The target is ribonuclease H from a Planctomycetota bacterium: MTATKYCIWTDGACRGNPGHGGWAYIIRADDGTEDVCYDYDPSTTNNRMELTAVLEALRSIPEGSSAQLFSDSQYVVKGMSQWVAGWQKRNWRKADGKPVLNDDIWKRLVEIASSRKIQWNWVEAHAGQVENERCDALANRAIDEAP

The starting antibody Fv, with each chain numbered sequentially and prefixed H: (heavy) or L: (light) to distinguish it from the target, is: VH: QVQLQQSDAELVKPGASVKISCKASGYTSSYYYMHWVKQKPEQGLEWIGYIYLYDGKTKYNEKFKGKATLTADKSSSTAYMQLNSLTSEDSAVYFCKMWVGGYWGQGTTLTVSS VL: DIVMTQSQKFMSTSLGNRVSVTCKASQNIGSFLAWFQQKPGQSPKTLIYSASSRASGVPDRFTGSGSGTDFTLTINNVQSEDLAEYFCQQYISYSRTFGGGTKLEIK

The predicted pose of the binder on its target:
């Protein structure tokens, strides 16, 4: 039809907290094509890398498209499915009045996700899910290849 | 569906510059990477680099740094590749390509002849 | 750069036969390997991604196998329309590289 359907796998890795981090995604279109992307951040956290992987993956698919997104981050999946509505209502403040951590990335992610139809799927890390393991390898490759 | 339309074949003299365009039609987003690939007759394919249409971020094959400059106009969904200081070694067919989605442009033949 | 080597430049076969095109990577690329078909005067077309997964619309007589450094594209029951050049390509690195190509001729 008119909208391409995507499957997306994302992963973030960080050596230390904060520390050297990497993020990666694998995108597969329903026409049977696939691409990957990964990058390095010298000083970051695992949650920031998990969020960045998702943001960059969604940035690479068209407005209006449908996707199944797979992440081993409960932070990402619960954030998008449960928490962001409340955060938006409270102008990105938590219930106790403190600022939402990583709101700089969350705001961008919510904005780009709003023009797509995303099904958010949690997958167990290191449990034999082939695409998740491929993605984990890329995130670690980003760190290993960094200057 | 999605079509990548490249500009017409070019015949140019050594030392000149050329700018090849690639317009995506049937695609309503600027959220994509456009890749460029060089193919010489009877030779393989060489990846030149990519540009992200939305923000203009680029990456280049080291071999083509200084030779190729990638730009884009996201409002018209058009990517551009400028090739500088042309020599006969730049004579080739140049393709634009979206990797995700499997779309290739039709190719633009560049002939550099004195 | 990751060097992709296709050791046979030309292959010749008959209709209905089986042919195997090989590709070797200079370093481990996992399964991040694609195969392309290019017919004369046309743009390349993706046949295989992820080393062994067929792209949409590709006949099941095309199969990909291998991982790491050694990869094979197998064409079973070769048809006249399979007259083309076949390229492997790694996409684990942002600097994508291609094999030199294998031209398939049909007697």

No binder here has been made or tested; all structures and outcomes are computed predictions.

Would swapping the starting template for the L:Y91I mutant improve our hit?

Prediction: No, a large setback. In CDR-L3, L:Y91 hydrogen-bonds to target E34 and rests against E34 and V36. Isoleucine lacks both hydroxyl and ring, which may explain why the mutant cannot be placed reliably.

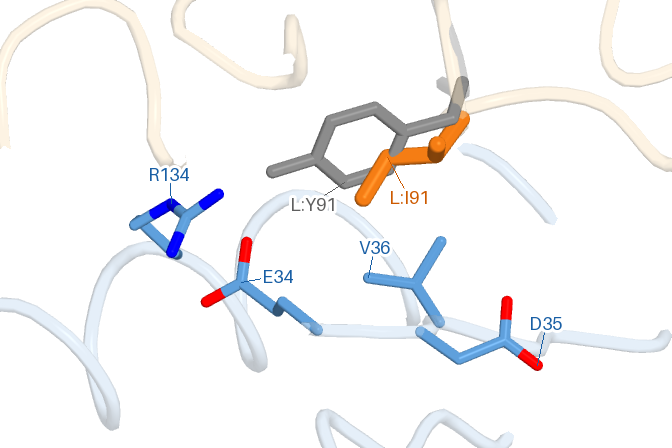
L:Y91I beside target E34, V36 and R134, with the old side chain gray, the new one orange and target residues blue. The close-ups each come from a single predicted structure, whose polar contacts are dashed; the text goes by what most predictions agree on, which may be fewer bonds.

Is L:Y49K expected to increase affinity?

Prediction: No; a steep decrease is expected. Framework residue L:Y49 lies against target R28, G32 and E34. With lysine, the binding geometry becomes uncertain, perhaps because a flexible cation near R28 is a poor substitute for a flat ring.

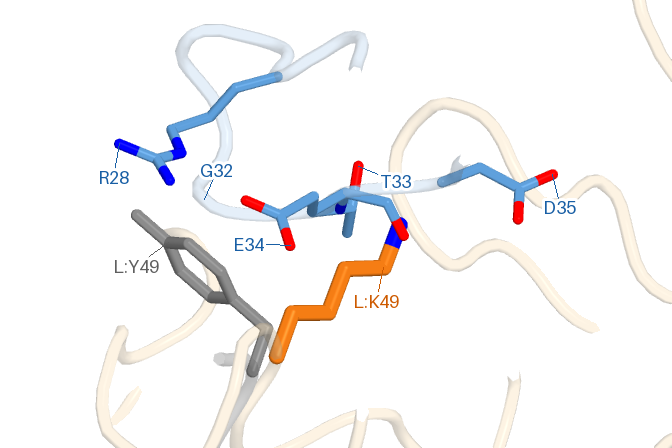
L:Y49K overlaid on the template's pose, near target R28, G32 and E34.

Would H:G101L make a stronger or a weaker candidate?

Prediction: Stronger, it seems, and it becomes the template. This CDR-H3 position trades a backbone hydrogen bond to target T33 for packing against E34. Elsewhere, H:Y27 and H:S29 gain hydrogen bonds to the backbone of S60 and R59, and H:W99 reaches Y6, while CDR-H1 loses some packing. Leucine's added surface may help, as may these wider adjustments.

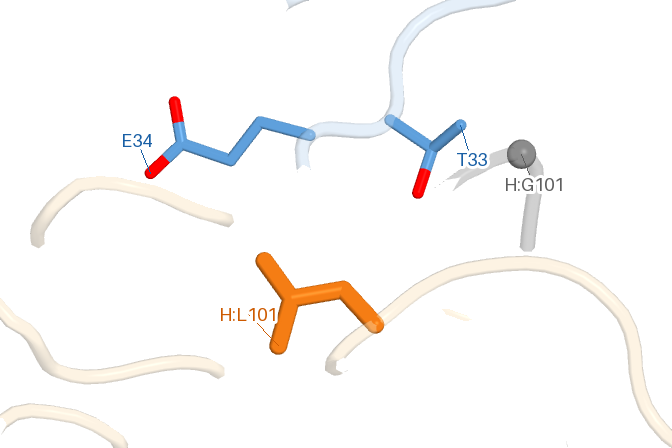
H:G101L near target T33 and E34, with the earlier binder overlaid on the new pose.

Is there any predicted binding benefit from H:W99D?

Prediction: None; it is a major liability. In CDR-H3, H:W99 spreads across target Y6, I27, A29, T33, E34 and D35. The mutant has no dependable pose, plausibly because aspartate removes that broad surface and brings negative charge to an acidic patch.

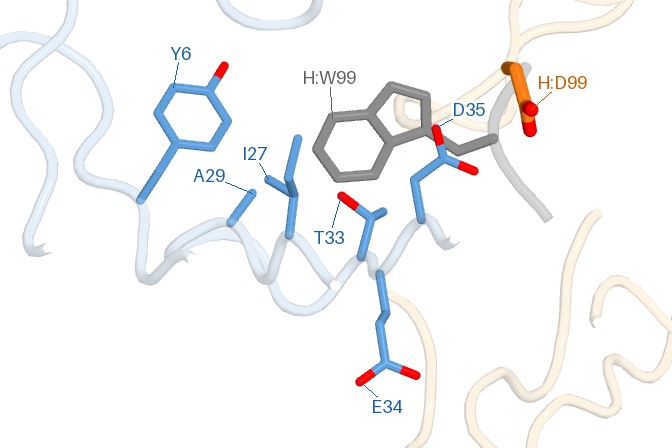
H:W99D among target Y6, I27, E34 and D35.

What is the computed binding outcome of L:Y49E?

Prediction: A large reduction. Without the framework tyrosine against target R28, G32 and E34, the complex is again poorly defined. Since both charges fail here, the ring's packing probably matters more than pairing with either charged neighbor.

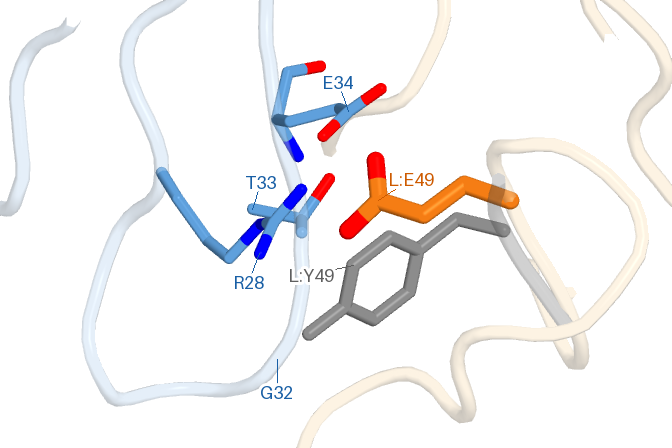
L:Y49E overlaid on the template's pose, beside target R28, G32 and E34.

Is L:S56H/L:Y91N worth synthesizing for tighter binding?

Prediction: No, it is expected to bind far worse. In the template, L:S56 of CDR-L2 touches target D31, while L:Y91 covers E34 and V36 and hydrogen-bonds to E34 and R134. No trustworthy arrangement emerges for the mutant. Losing the tyrosine is a likely cause, though histidine's effect cannot be separated.

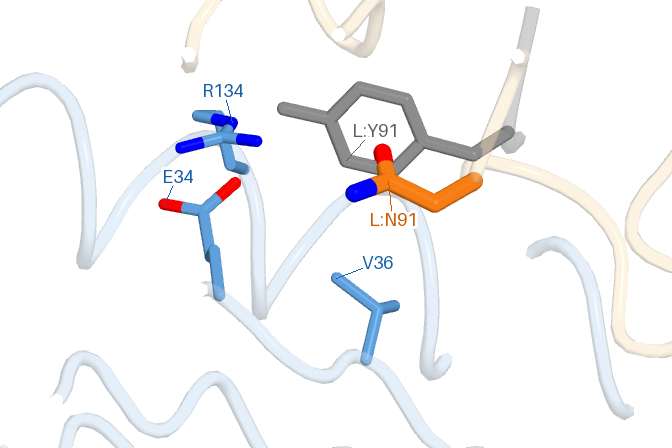
L:Y91N with target E34, V36 and R134.

Would replacing the template with H:Y52K/H:V100I improve our hit?

Prediction: Yes, an improvement, and both mutations carry forward. In CDR-H2, H:Y52 only grazes target E56 and R59, whereas lysine forms a salt bridge with E56. In CDR-H3, H:V100 makes a backbone hydrogen bond to D35, while the larger isoleucine nestles against Y6 and D35. L:R96 regains a salt bridge to D35, though H:W99 loses some packing. Charge pairing and a fuller fit may both contribute.

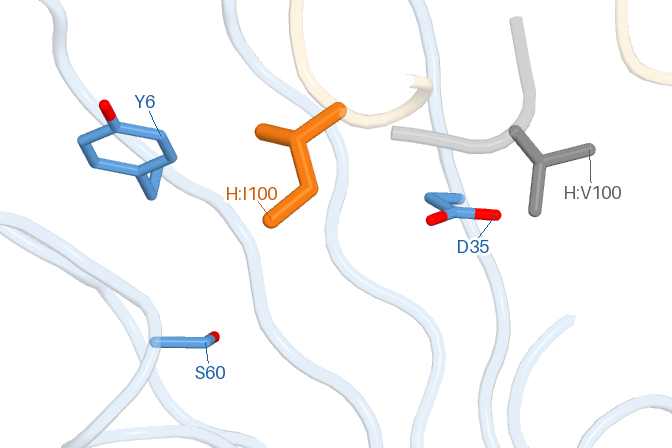
H:V100I near target Y6 and D35, with the earlier binder overlaid on the new pose.

Is H:Y27W/L:F32Y expected to raise affinity?

Prediction: No; a sharp drop is expected. In CDR-H1, tryptophan keeps contact with target P62 but loses the hydrogen bond to the S60 backbone. In CDR-L1, L:F32 sits among I26, V36, R134 and L138, and tyrosine loses L138. Its hydroxyl may suit this largely nonpolar patch poorly, but either mutation could be responsible.

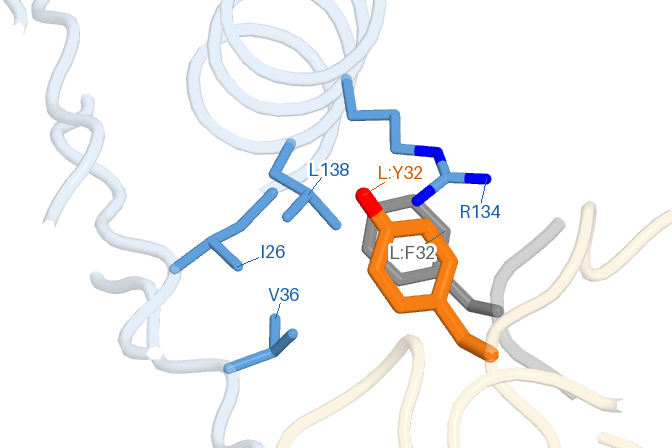
L:F32Y among target I26, V36, R134 and L138.

Would L:F32W/L:Y94R be a stronger or a weaker candidate?

Prediction: Weaker, apparently. L:W32 keeps phenylalanine's partners. In CDR-L3, L:R94 gives up tyrosine's packing against target Y38, but hydrogen-bonds to its backbone and forms a salt bridge with D39. These contacts do not readily explain the decline.

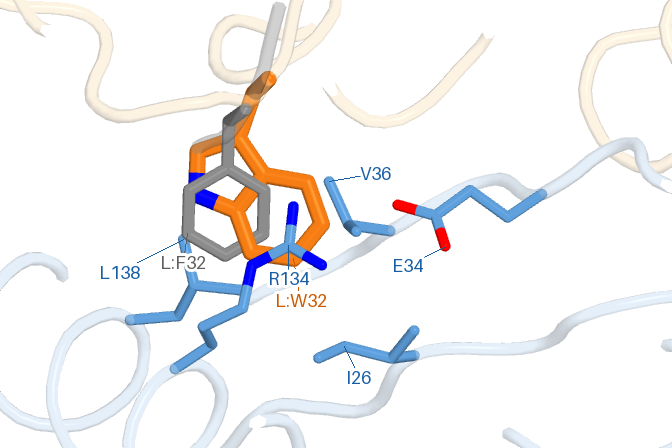
L:F32W with target I26, V36, R134 and L138.

Does L:Y91M offer any modelled binding benefit?

Prediction: None; it is a serious liability. Methionine cannot reproduce tyrosine's hydrogen bond to target E34 or its flat face against E34 and V36, and the mutant's placement is unresolved. As with isoleucine, hydrophobicity alone seems insufficient.

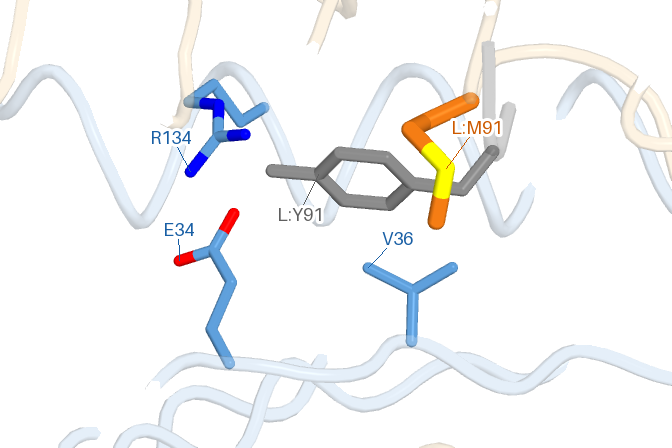
L:Y91M overlaid on the template's pose, near target E34, V36 and R134.

What does H:Y33I/L:G30L do to predicted binding?

Prediction: It improves, and this mutant becomes the template. In CDR-H1, H:Y33 leans on target C37, whereas isoleucine just brushes Y25 and S60. In CDR-L1, L:G30 has no persistent partner, and leucine only skims A137. Such faint contacts leave the gain unexplained.

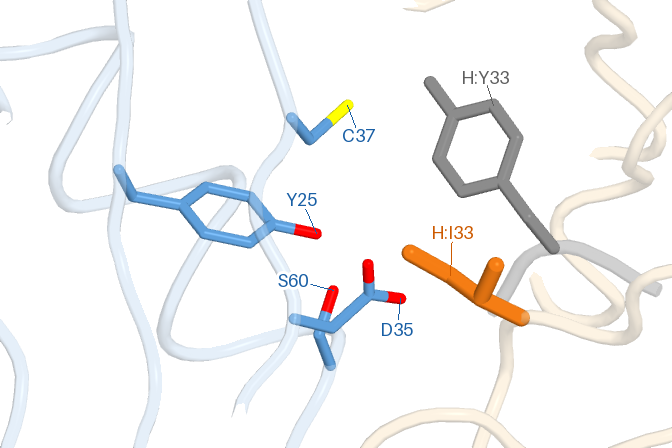
H:Y33I near target Y25, C37 and S60.

If tighter binding is the goal, is L:L30W/L:S93W worth making?

Prediction: No, computed binding is much worse. Both tryptophans firm up glancing contacts, L:W30 with target A137 and L:W93, in CDR-L3, with Y38 and R141. However, H:W99 and H:I100 lose backbone hydrogen bonds to T33, and H:I100 leaves Y6. Bulk at the edge may unseat the central loop.

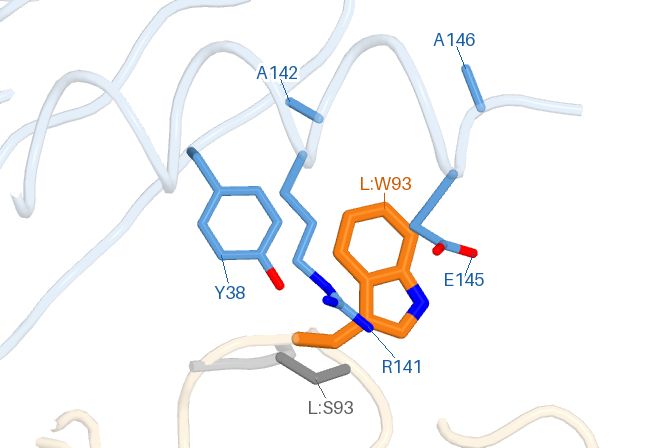
L:S93W beside target Y38, R141 and E145.

Would exchanging the template for H:K52W/H:W99N improve our hit?

Prediction: No, a severe setback. H:W52 meets target C37 but forfeits the salt bridge to E56. H:N99 still touches D35 but loses the backbone hydrogen bond to T33. Either loss could matter, and the earlier H:W99D result also suggests that a small polar residue cannot replace H:W99.

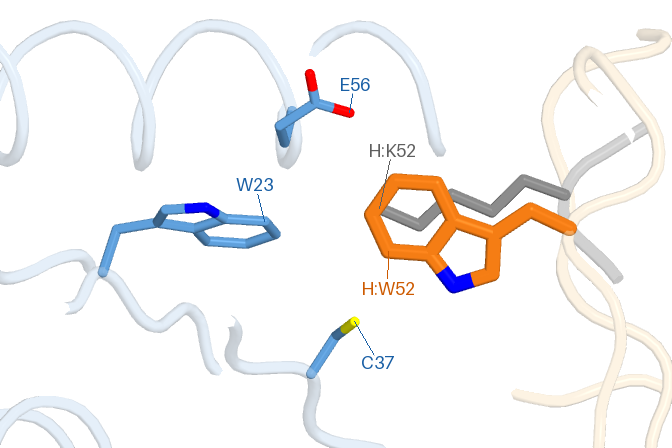
H:K52W with target W23, C37 and E56.

Should we expect higher affinity from H:L101R/L:Y91I?

Prediction: No; a large decrease is expected. H:L101 makes only light contacts in this template, while arginine forms salt bridges with target D30 and D31 and hydrogen bonds with T4 and T33. Yet L:I91 retains only V36, losing E34, and H:W99 and H:I100 lose backbone bonds to T33. L:Y91I is damaging alone, so arginine may not be to blame.

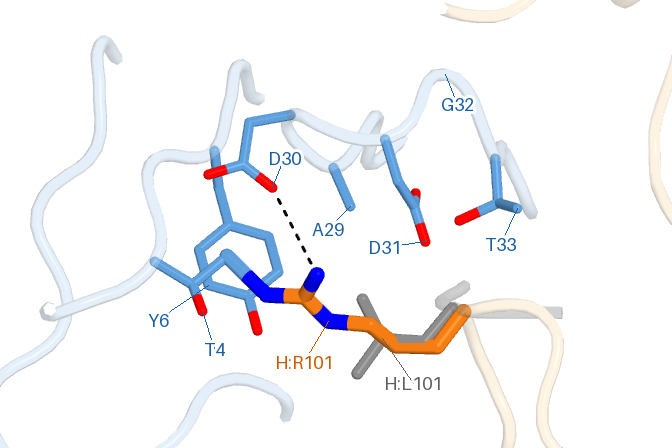
H:L101R near target T4, D30, D31 and T33.

Is L:F32Y/L:S93Q a stronger or a weaker candidate?

Prediction: Far weaker, it seems. L:Y32 leaves target I26, V36 and L138 for V130 and a hydrogen bond to E131, while L:Q93 loses serine's faint contacts. The binder shifts, breaking the bonds from L:S31 to R134 and from the H:I100 backbone to the T33 backbone. Both mutants containing L:F32Y fare badly, which implicates the hydroxyl without isolating it.

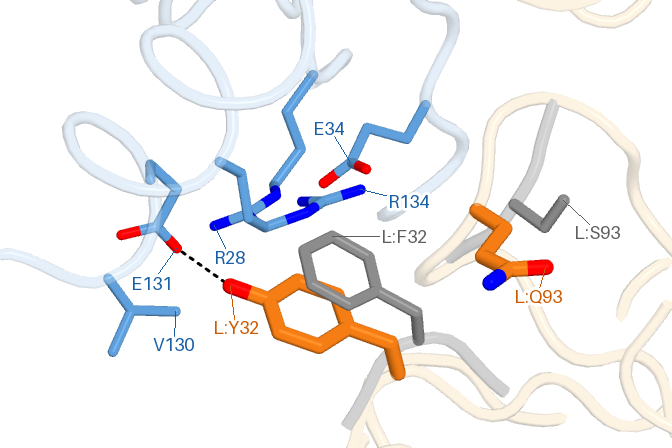
L:F32Y/L:S93Q near target V130, E131 and R134, with the earlier binder overlaid on the new pose.

The best design carries H:Y33I/H:Y52K/H:V100I/H:G101L/L:G30L and is predicted to bind far better than the start: VH: QVQLQQSDAELVKPGASVKISCKASGYTSSYYIMHWVKQKPEQGLEWIGYIKLYDGKTKYNEKFKGKATLTADKSSSTAYMQLNSLTSEDSAVYFCKMWILGYWGQGTTLTVSS VL: DIVMTQSQKFMSTSLGNRVSVTCKASQNILSFLAWFQQKPGQSPKTLIYSASSRASGVPDRFTGSGSGTDFTLTINNVQSEDLAEYFCQQYISYSRTFGGGTKLEIK

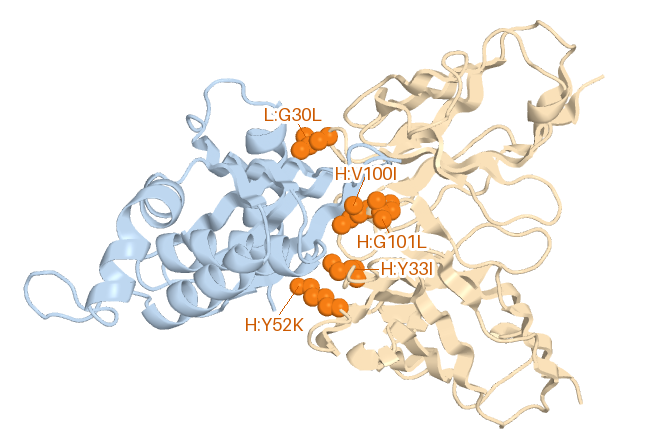
The final complex, with the target pale blue, the binder pale orange and the mutated side chains as orange spheres.

The predictions favor a binder that grips the target strand from T33 to V36 with aromatic packing and hydrogen bonds. The clearest preferences are tyrosine at L:49 and L:91 and tryptophan at H:99. Leucine is preferred to glycine at H:101. Evidence from paired mutations supports isoleucine at H:100 against Y6 and I27, phenylalanine at L:32 against I26, V36 and L138, and aliphatic residues at H:33 and L:30.

Around this core, the modelled interface matches positive side chains to target acids: H:K52 with E56, H:K59 with D39 and L:R96 with D35. The predictions disfavor replacing the core aromatics with charged or smaller residues and, less certainly, enlarging L:F32 or placing tryptophans at both L:30 and L:93. Extra contacts seem not to pay when the hold on the central strand loosens.